The target is riboflavin synthase from Leptospiraceae, possibly a single domain of it.

Target sequence: MFTGLVETLGKVVQIEPIDSGIQFTIQTEWENPDLKLGDSIAINGACMTVTKFSDLGNIFQFYASFKSLELTNLSRLGEGTLVNLERAMALGQRFGGHMVQGHVDGMAKVVSRKQIENEVEEFWVEVPEELRRFFVKKGSVTLDGISLTVVDVKDGNIQLILIPETMQKTNANTWKKDQRLNVEVDVLAKYIENYLAARS

Starting nanobody, numbered sequentially along the chain: QVQLQESGGGLVQPGGSLRLSCAASGFTSSILSMRWYRQAPGEEREFVAFIIVDSGTTNYADSVKGRFTISRDNGKNTLYLQMNSLKPEDTAVYFCVAELIDLKDSWGQGTQVTVSS

Here is the predicted structure of the unmutated complex.
């Protein structure tokens, strides 16, 4: 379980095709990480399992299966790419952001980016057609693991306003037109829509 | 493989300064980050500072912030730790460590720092 509050950036330092998937090596800036084999980390909002880590724990590996590569932007990562990192919630941790499973629902596309104030950015993002029903004004969305508020919805596009802290602490500063972002819809919206569909 | 050799330790009075060096040799292109740890007798090893090779990003343990500075000489593959305003509690063996892309850490032999009047 995650919150969509990105802890830090990771950098992809190695990409190794293995079988039909890819093993990624990520360098982090954590001082004293408490990683264990089998821990879950959201990588751009995709829940991944730690398969190896350095003795000091600042470098870790995870394996992305063929299905993960097909469903997420992980297939688009290159060496040097910055990714958003969030460790799974510890018991008793404060619940910031919103409820995020780390189960990517698809990829959205950046339509436009416009600076509206110093370090405040407006984004319009096109969401997949099959997900459009899940977005409402003032609702929540997760983009690349970042919990954001949907400001407006227009013709299958969602409007987002990112404040300086988000632009500085996440990979959002690298987002540009046509970039693909992992999208997870609000889990509450999924259950409500499934309930309503079952009644029709 | 990567080999690390520390130097520059010694005896210094409280309030004094000392500069530690760590020369890296071998397959140094595999080094992703370098660090200083220290260990006092009967204590566990304690993180001191790190530097990320590509970005130059540094960080420090709270106990040494503002007094110690980690740096690298890119042309010589040498890591430094400038230690100022030394205190008796800084007395320890200081270790240089390299984190490698194959997830194995390489450690130096350590250099003794003693802060005593």
């Amino acid at each position: 379980m995650f919150t969509g509050l990105v802890e830090t950036l990771g950098k992809v330092v190695q990409i190794e095709p293995i079988d039909s998937g890819i093993q990624f090596t990520i360098q982090t800036e954590w001082e004293n990480p408490d990683l264990k084999l089998g821990d879950s980390i959201a990588i751009n909002g995709a829940c991944m399992t730690v398969t190896k880590f350095s003795d000091l724990g600042n470098i870790f590996q995870f394996y992305a299966s063929f299905k993960s590569l097909e469903l997420t932007n992980l297939s688009r990562l290159g060496e040097g790419t910055l990714v958003n990192l969030e460790r799974a919630m510890a018991l008793g941790q404060r619940f910031g952001g919103h409820m995020v499973q780390g189960h990517v629902d698809g990829m959205a596309k950046v339509v436009s980016r416009k600076q509206i104030e110093n370090e405040v950015e407006e984004f319009w993002v096109e969401v997949p057609e099959e997900l459009r029903r899940f977005f409402v004004k003032k609702g929540s969305v997760t983009l690349d693991g970042i919990s954001l508020t949907v400001v407006d919805v227009k013709d299958g596009n969602i409007q987002l306003i990112l404040i300086p802290e988000t632009m500085q602490k996440t990979n959002a500063n690298t987002w540009k037109k046509d970039q693909r972002l992992n999208v997870e819809v609000d889990v509450l919206a999924k259950y409500i829509e499934n309930y309503l569909a079952a009644r029709s | 493989q990567v080999q690390l050799q520390e130097s520059g330790g010694g005896l210094v009075q409280p309030g004094g300064s000392l500069r530690l060096s760590c020369a890296a040799s071998g397959f140094t292109s595999s080094i992703l980050s370098m660090r200083w740890y220290r260990q006092a007798p009967g204590e566990e090893r304690e993180f001191v500072a790190f530097i990320i090779v590509d970005s130059g990003t540094t960080n420090y343990a709270d106990s040494v912030k503002g007094r110690f500075t980690i740096s690298r000489d890119n042309g010589k593959n040498t890591l430094y730790l400038q230690m100022n305003s030394l205190k008796p509690e800084d007395t320890a063996v200081y270790f240089c460590v390299a984190e490698l892309i194959d997830l194995k850490d390489s450690w130096g032999q350590g250099t003794q720092v003693t802060v005593s009047s």

Structures and outcomes alike are computed: a model's score for each predicted interface, not a binding assay, decides what counts as better or worse.

The first round combined three mutations in the binder's CDR3: E99L, I101R and D105N. The triple mutant was far less likely to bind, by the model, and was dropped. In the starting design, E99 hydrogen-bonded to the target's S54 and lay against L56 and I59, I101 rested on Q14, and D105 hydrogen-bonded to the backbone of L56 despite sitting near the like-charged D55. The model could not place the mutant with confidence, so no new contacts can be read. One likely factor is that leucine cannot replace glutamate's hydrogen bond, but the three changes were never separated.

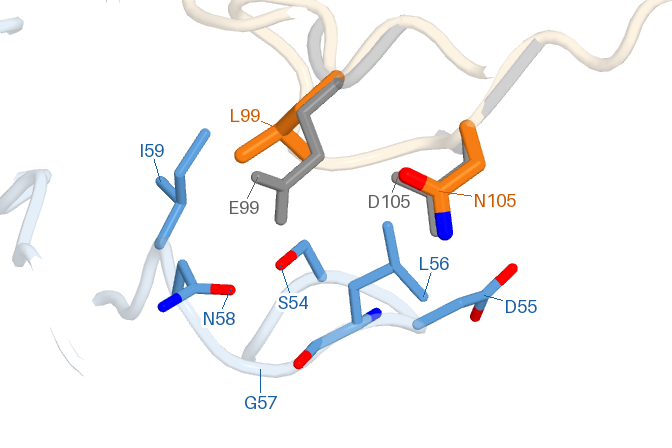
E99L and D105N laid onto the earlier pose, near the target's S54, D55, L56, G57, N58 and I59; old side chains are gray, new ones orange and target residues blue. Throughout, dashed lines are the polar contacts of just the one model drawn; a bond that most other predictions lack is treated as absent in the text.

Next came I52D, a single mutation in CDR2. It ranked worse, so the starting design remained the working design. I52 had only grazed the target's Q27 and T28, and the aspartate version had no trustworthy placement. With so little contact before and none readable after, the contacts do not explain the drop.

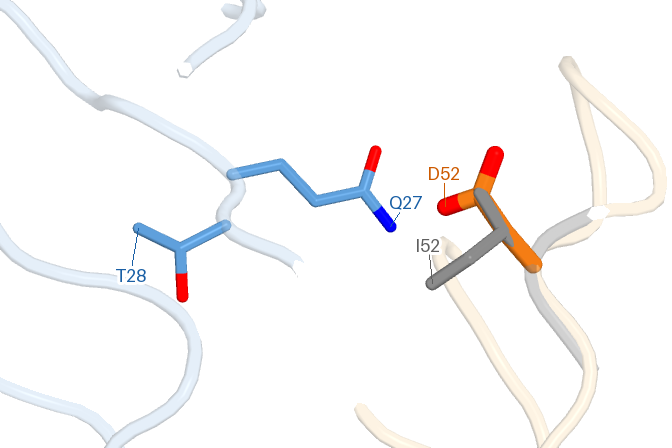
I52D laid onto the earlier pose, with the target's Q27 and T28.

S33L changed a small polar residue in CDR1 into a larger, greasy one. The mutant was expected to be a weaker binder and was not kept. S33 made only marginal contact with the target's Q27, and the leucine version gave no reliable pose. A bulky nonpolar side chain probably suits the space beside a polar glutamine poorly.

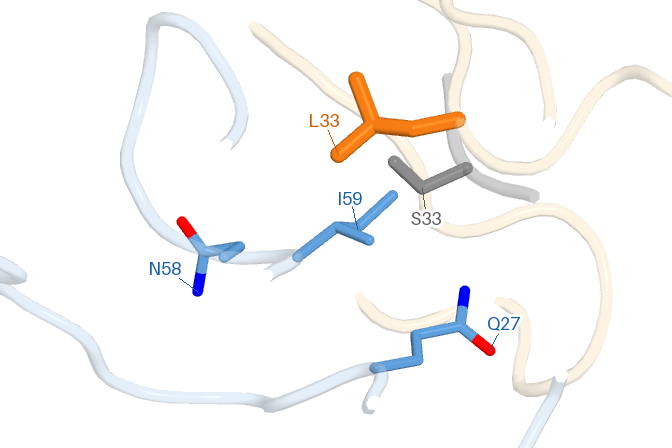
S33L, with the target's Q27, N58 and I59.

The same position was then trimmed instead, with S33G. Predicted affinity was essentially unchanged, and the working design stayed as it was. Glycine still only grazed the target's Q27, while the neighboring binder residue L32 picked up packing against V13. Since the serine side chain was doing little there, losing it plausibly cost little.

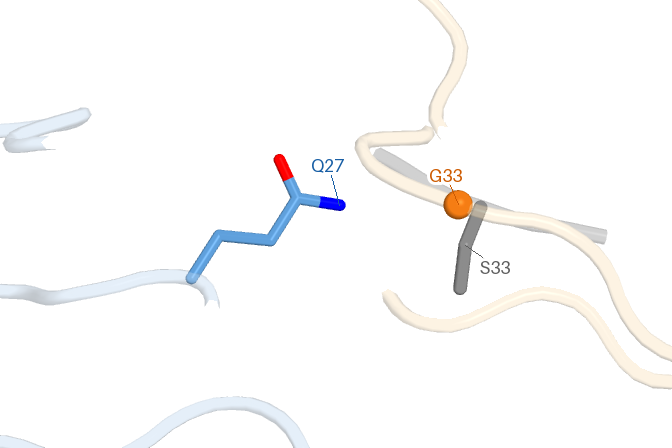
S33G, with the target's Q27.

Another round joined L32H in CDR1 to V97I and D105Y in CDR3. This combination ranked far worse and was discarded. L32 had packed on the target's I59, and its backbone had hydrogen-bonded to Q27; V97 hardly met L56; D105 had held the backbone of L56. None of the replacements could be placed confidently. Histidine is more polar than leucine and probably a poorer partner for I59, though the fault could lie with any of the three mutations.

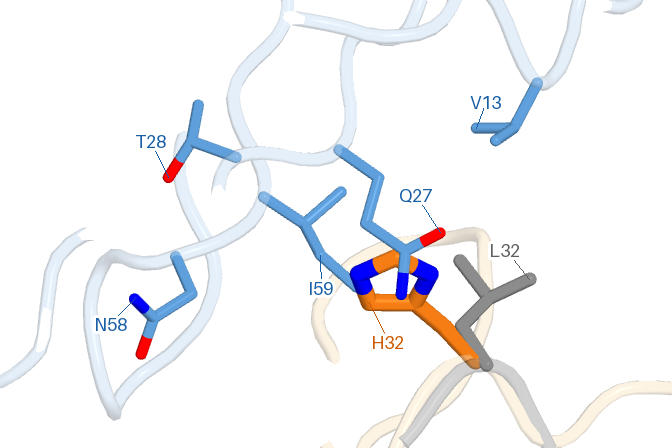
L32H laid onto the earlier pose, with the target's V13, Q27, T28, N58 and I59.

R35N shortened a CDR1 side chain and removed its positive charge. Predicted affinity increased by a large margin, and the mutation was carried into the working design. R35 had packed on the target's L56 and N58 and hydrogen-bonded to N58. N35 kept only the packing on L56, but other binder residues gained: V97 now packed on L56, and E99 hydrogen-bonded to both the side chain and the backbone of N58. The smaller residue may have left room for E99 to take over N58.

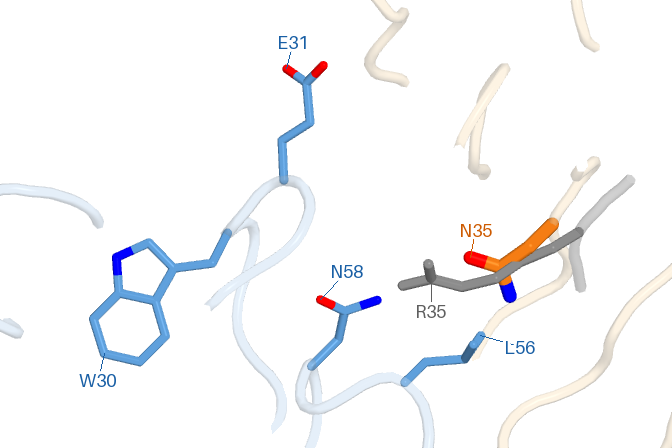
R35N, with the target's W30, E31, L56 and N58.

With N35 in place, V97Q, D102E and L103V were tried together in CDR3. The model judged the trio much less likely to bind, and it was rejected. In the working design, V97 packed on the target's L56, D102 skimmed K52, and L103 filled a patch formed by K52, F53, I59 and Q61. The mutant had no dependable pose. Valine is smaller than leucine and may have covered that patch less well, but the round cannot show which mutation did the harm.

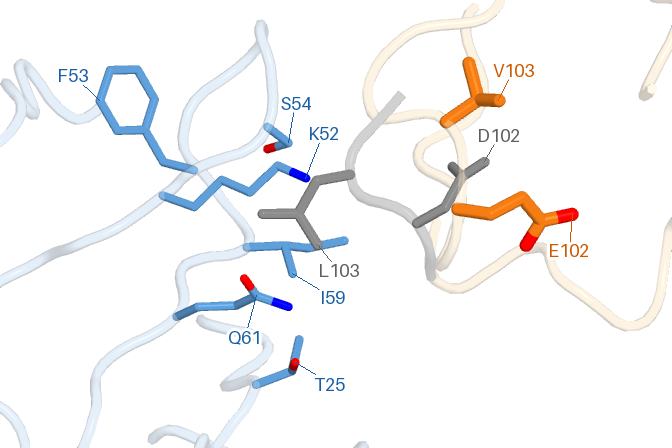
D102E and L103V laid onto the earlier pose, with the target's T25, K52, F53, S54, I59 and Q61.

I52N and D54W in CDR2 were paired with E99T in CDR3. The result was a far weaker predicted binder, and the working design did not change. I52 had been packing on the target's E29, D54 had formed a salt bridge with K11, and E99 had hydrogen-bonded to S54 and N58 while packing on L56 and I59. The mutant's contacts could not be modelled reliably. Two of the three mutations removed a negative charge, and the loss of D54's pairing with K11 is a plausible contributor.

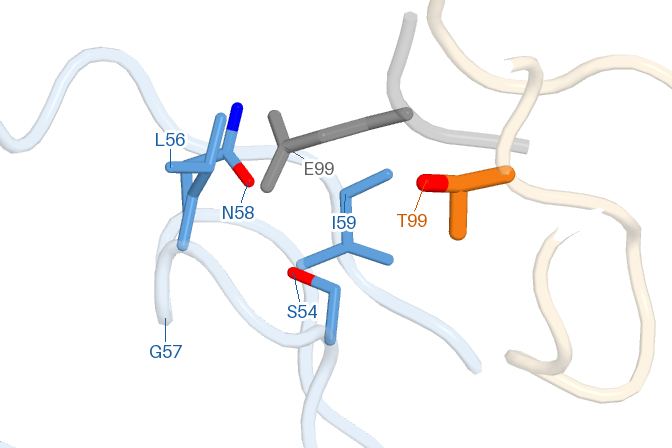
E99T, with the target's S54, L56, G57, N58 and I59.

I52D was then repeated alone, this time beside N35. Again it ranked worse, and it was not adopted. The pose was readable now: D52 exchanged isoleucine's packing on the target's E29 for a salt bridge with K11, and L32 gained packing on V13. Elsewhere, however, N35 lost its contact with L56 and F47 lost its contact with E31. Those losses may have outweighed the new charge pair.

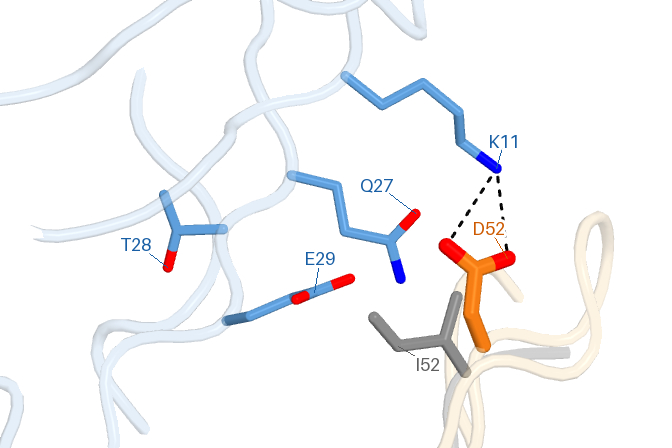
I52D, with the target's K11, Q27, T28 and E29.

The next round put I52D together with S33T in CDR1 and V97A in CDR3. This version was more likely to bind, by the model, and became the working design. T33 packed on the target's Q27, which S33 had only grazed. D52 both paired with K11 and hydrogen-bonded to Q27. A97 nearly let go of L56, but N59 gained packing and a hydrogen bond at E29, and E99 added one to the backbone of G57. There were costs too: L32's backbone lost its hydrogen bond to Q27, F47 its packing on E31, and T57 its packing on E29. As I52D alone had ranked worse, the gain depended on its companions, though which of them mattered is unresolved. Threonine, slightly larger than serine yet still polar, is a reasonable match for Q27.

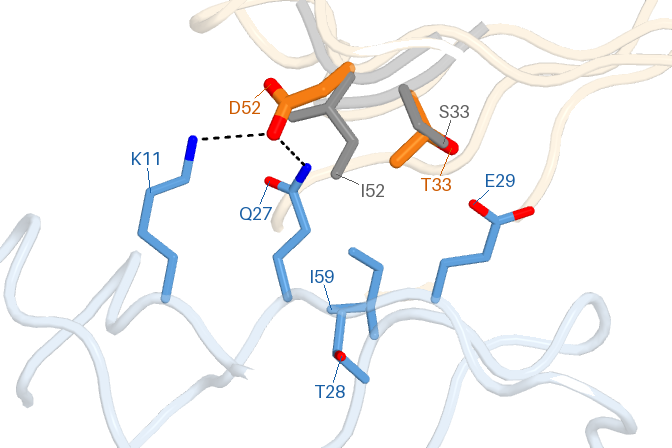
S33T and I52D, with the target's K11, Q27, T28, E29 and I59.

L32H returned alongside D52E in CDR2 and L103W in CDR3. The set ranked far worse and was set aside. It altered L32's packing on the target's I59, D52's links to K11 and Q27, and L103's broad contact with K52, F53, I59, F60 and Q61. No confident placement emerged. Glutamate keeps aspartate's charge, so charge loss at position 52 cannot be the reason; the contacts offer no firmer answer.

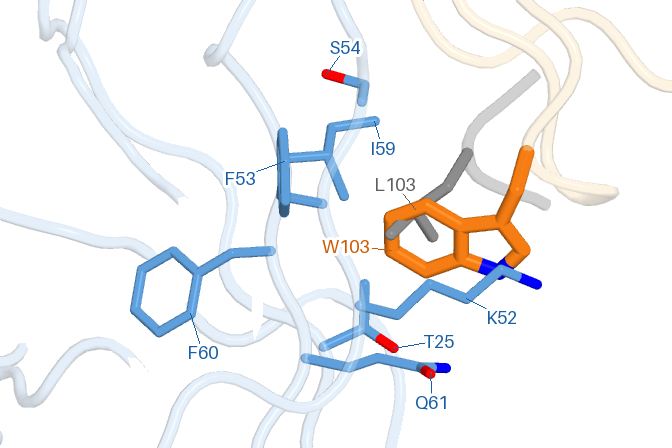
L103W, with the target's T25, K52, F53, S54, I59, F60 and Q61.

D52Y tested an aromatic residue in CDR2. Predicted affinity decreased, and D52 was retained. The aspartate's salt bridge with the target's K11 disappeared, leaving Y52 packed on Q27. T33 lost its own packing on Q27, and N59 lost both contacts with E29. Uncharged tyrosine cannot replace the ionic pairing with K11, which probably explains part of the decline.

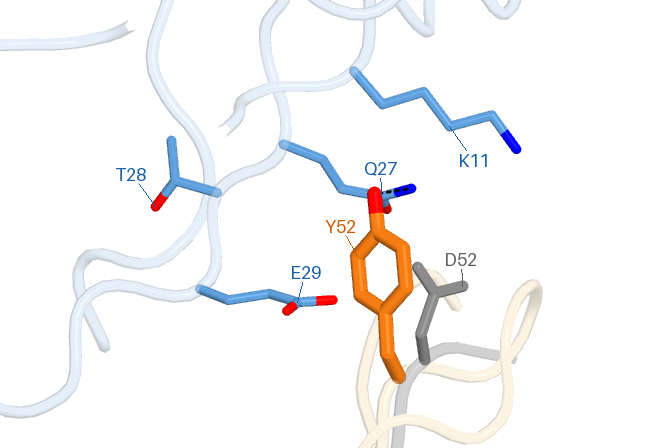
D52Y, with the target's K11, Q27, T28 and E29.

L103W was next examined alone. Even by itself it was expected to be a much weaker binder, so L103 stayed. Tryptophan kept every target contact leucine had made and added T25 and S54. Meanwhile, N59 lost its contacts with E29, E99 lost its hydrogen bond to the backbone of G57, and the binder's D62 came near the like-charged E31. The bulkier ring may have disturbed the rest of the interface, a reminder that more local contact need not mean a better design.

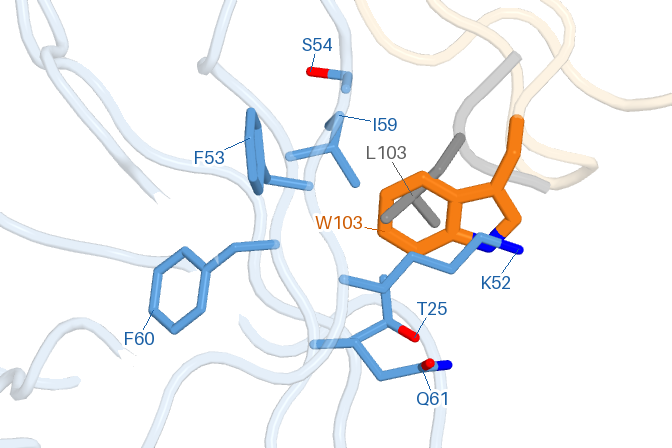
L103W alone, with the target's T25, K52, F53, S54, I59, F60 and Q61.

D52K reversed the charge in CDR2. It ranked far worse, and the working design kept its aspartate. K52 of the binder formed a salt bridge with the target's E29 and packed on Q27, but the bond to K11 was gone. T33 lost its packing on Q27, F50 its packing on E29, and N59 its hydrogen bond to E29. Placing a positive charge in the neighborhood of K11 was probably unfavorable, even with E29 available.

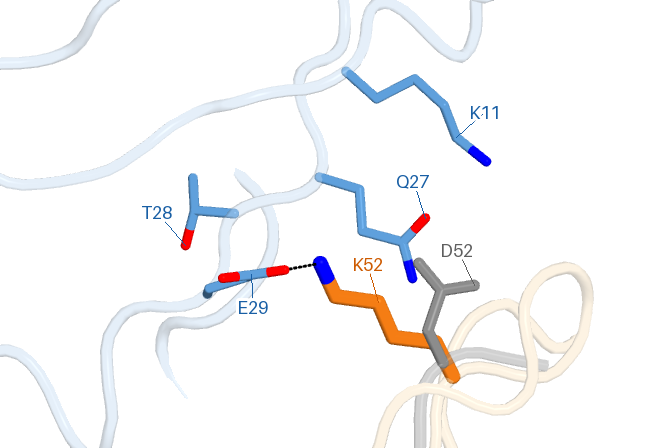
D52K, with the target's K11, Q27, T28 and E29.

I101L swapped one greasy CDR3 side chain for another of the same size. The model saw no real difference, and I101 was kept. Both residues packed on the target's V13 and Q14. The mutant lost the hydrogen bond from D102's backbone to K52 and D105's packing on L56, without a clear effect on rank. The similar size and polarity of the two side chains fit that result.

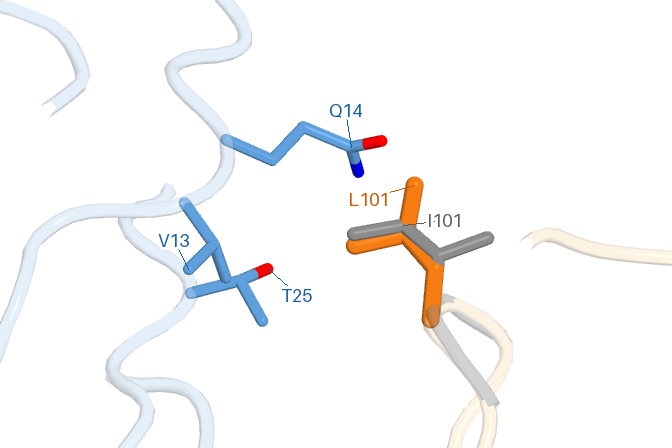
I101L, with the target's V13, Q14 and T25.

E99I, L103V and D105F made most of CDR3's contact surface more hydrophobic. The mutant ranked about level with the working design and did not replace it. It was predicted in a different pose: V103 packed on the target's G21, I22, F66 and L69, F105 on I15 and P17, and I99 came only marginally near S75 and L77. The earlier contacts of E99, L103 and D105 were gone. Nonpolar side chains plausibly favored this greasier surface, so the tie says little about what the original site tolerates.

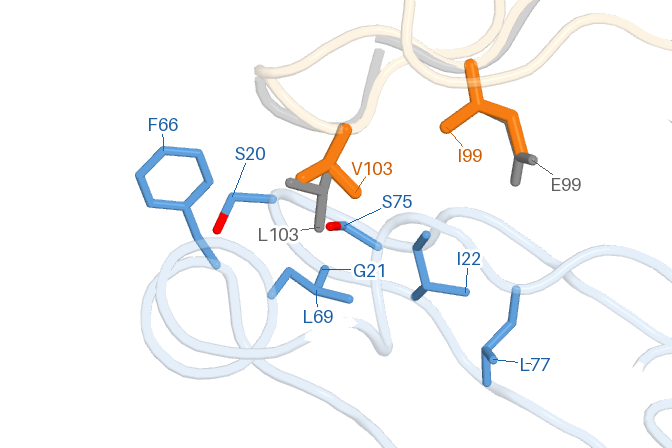
E99I and L103V in the new pose, with the old binder laid onto it and the target's S20, G21, I22, F66, L69, S75 and L77.

The best design overall carries S33T, R35N, I52D and V97A, and it ranked far better than the start. Its predicted interface is only moderately confident.

Final nanobody: QVQLQESGGGLVQPGGSLRLSCAASGFTSSILTMNWYRQAPGEEREFVAFIDVDSGTTNYADSVKGRFTISRDNGKNTLYLQMNSLKPEDTAVYFCAAELIDLKDSWGQGTQVTVSS

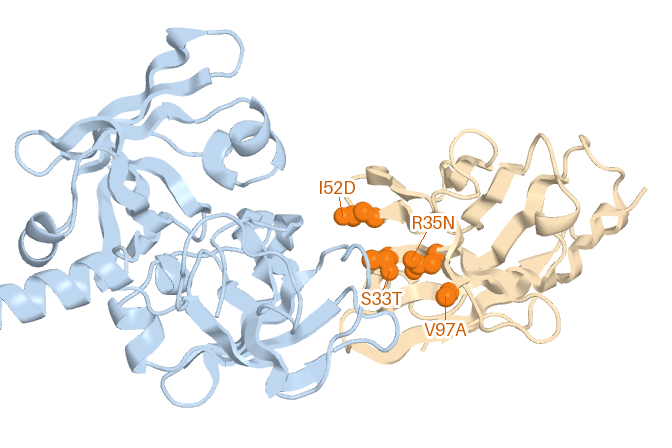
The whole final complex, with the target in pale blue, the binder in pale orange and the side chains that differ from the start as orange spheres.

For this site, the predictions favor a compact leucine at binder position 103, against the target's K52, F53, I59, F60 and Q61. Tryptophan there was strongly disfavored even alone; valine failed in company at this site, so its own effect is uncertain. Position 101 wants a medium-sized nonpolar side chain beside V13 and Q14, and isoleucine and leucine served equally well. Position 35 favors small, polar asparagine over arginine, with E99 then reaching N58.

At position 52, the value of aspartate depends on its surroundings: it ranked worse alone, but better alongside T33 and A97. In that setting, its negative charge suits K11, while tyrosine and especially lysine should be avoided. Position 33 should stay small, with threonine promising but never tested alone, and leucine disfavored. The model also gives reason to be cautious about replacing L32, D54, E99 or D105, which contact I59, K11, the S54 to N58 stretch, and the backbone of D55 and L56, respectively. Their mutations were tried only in combinations, so the need for each remains a inference rather than a settled rule.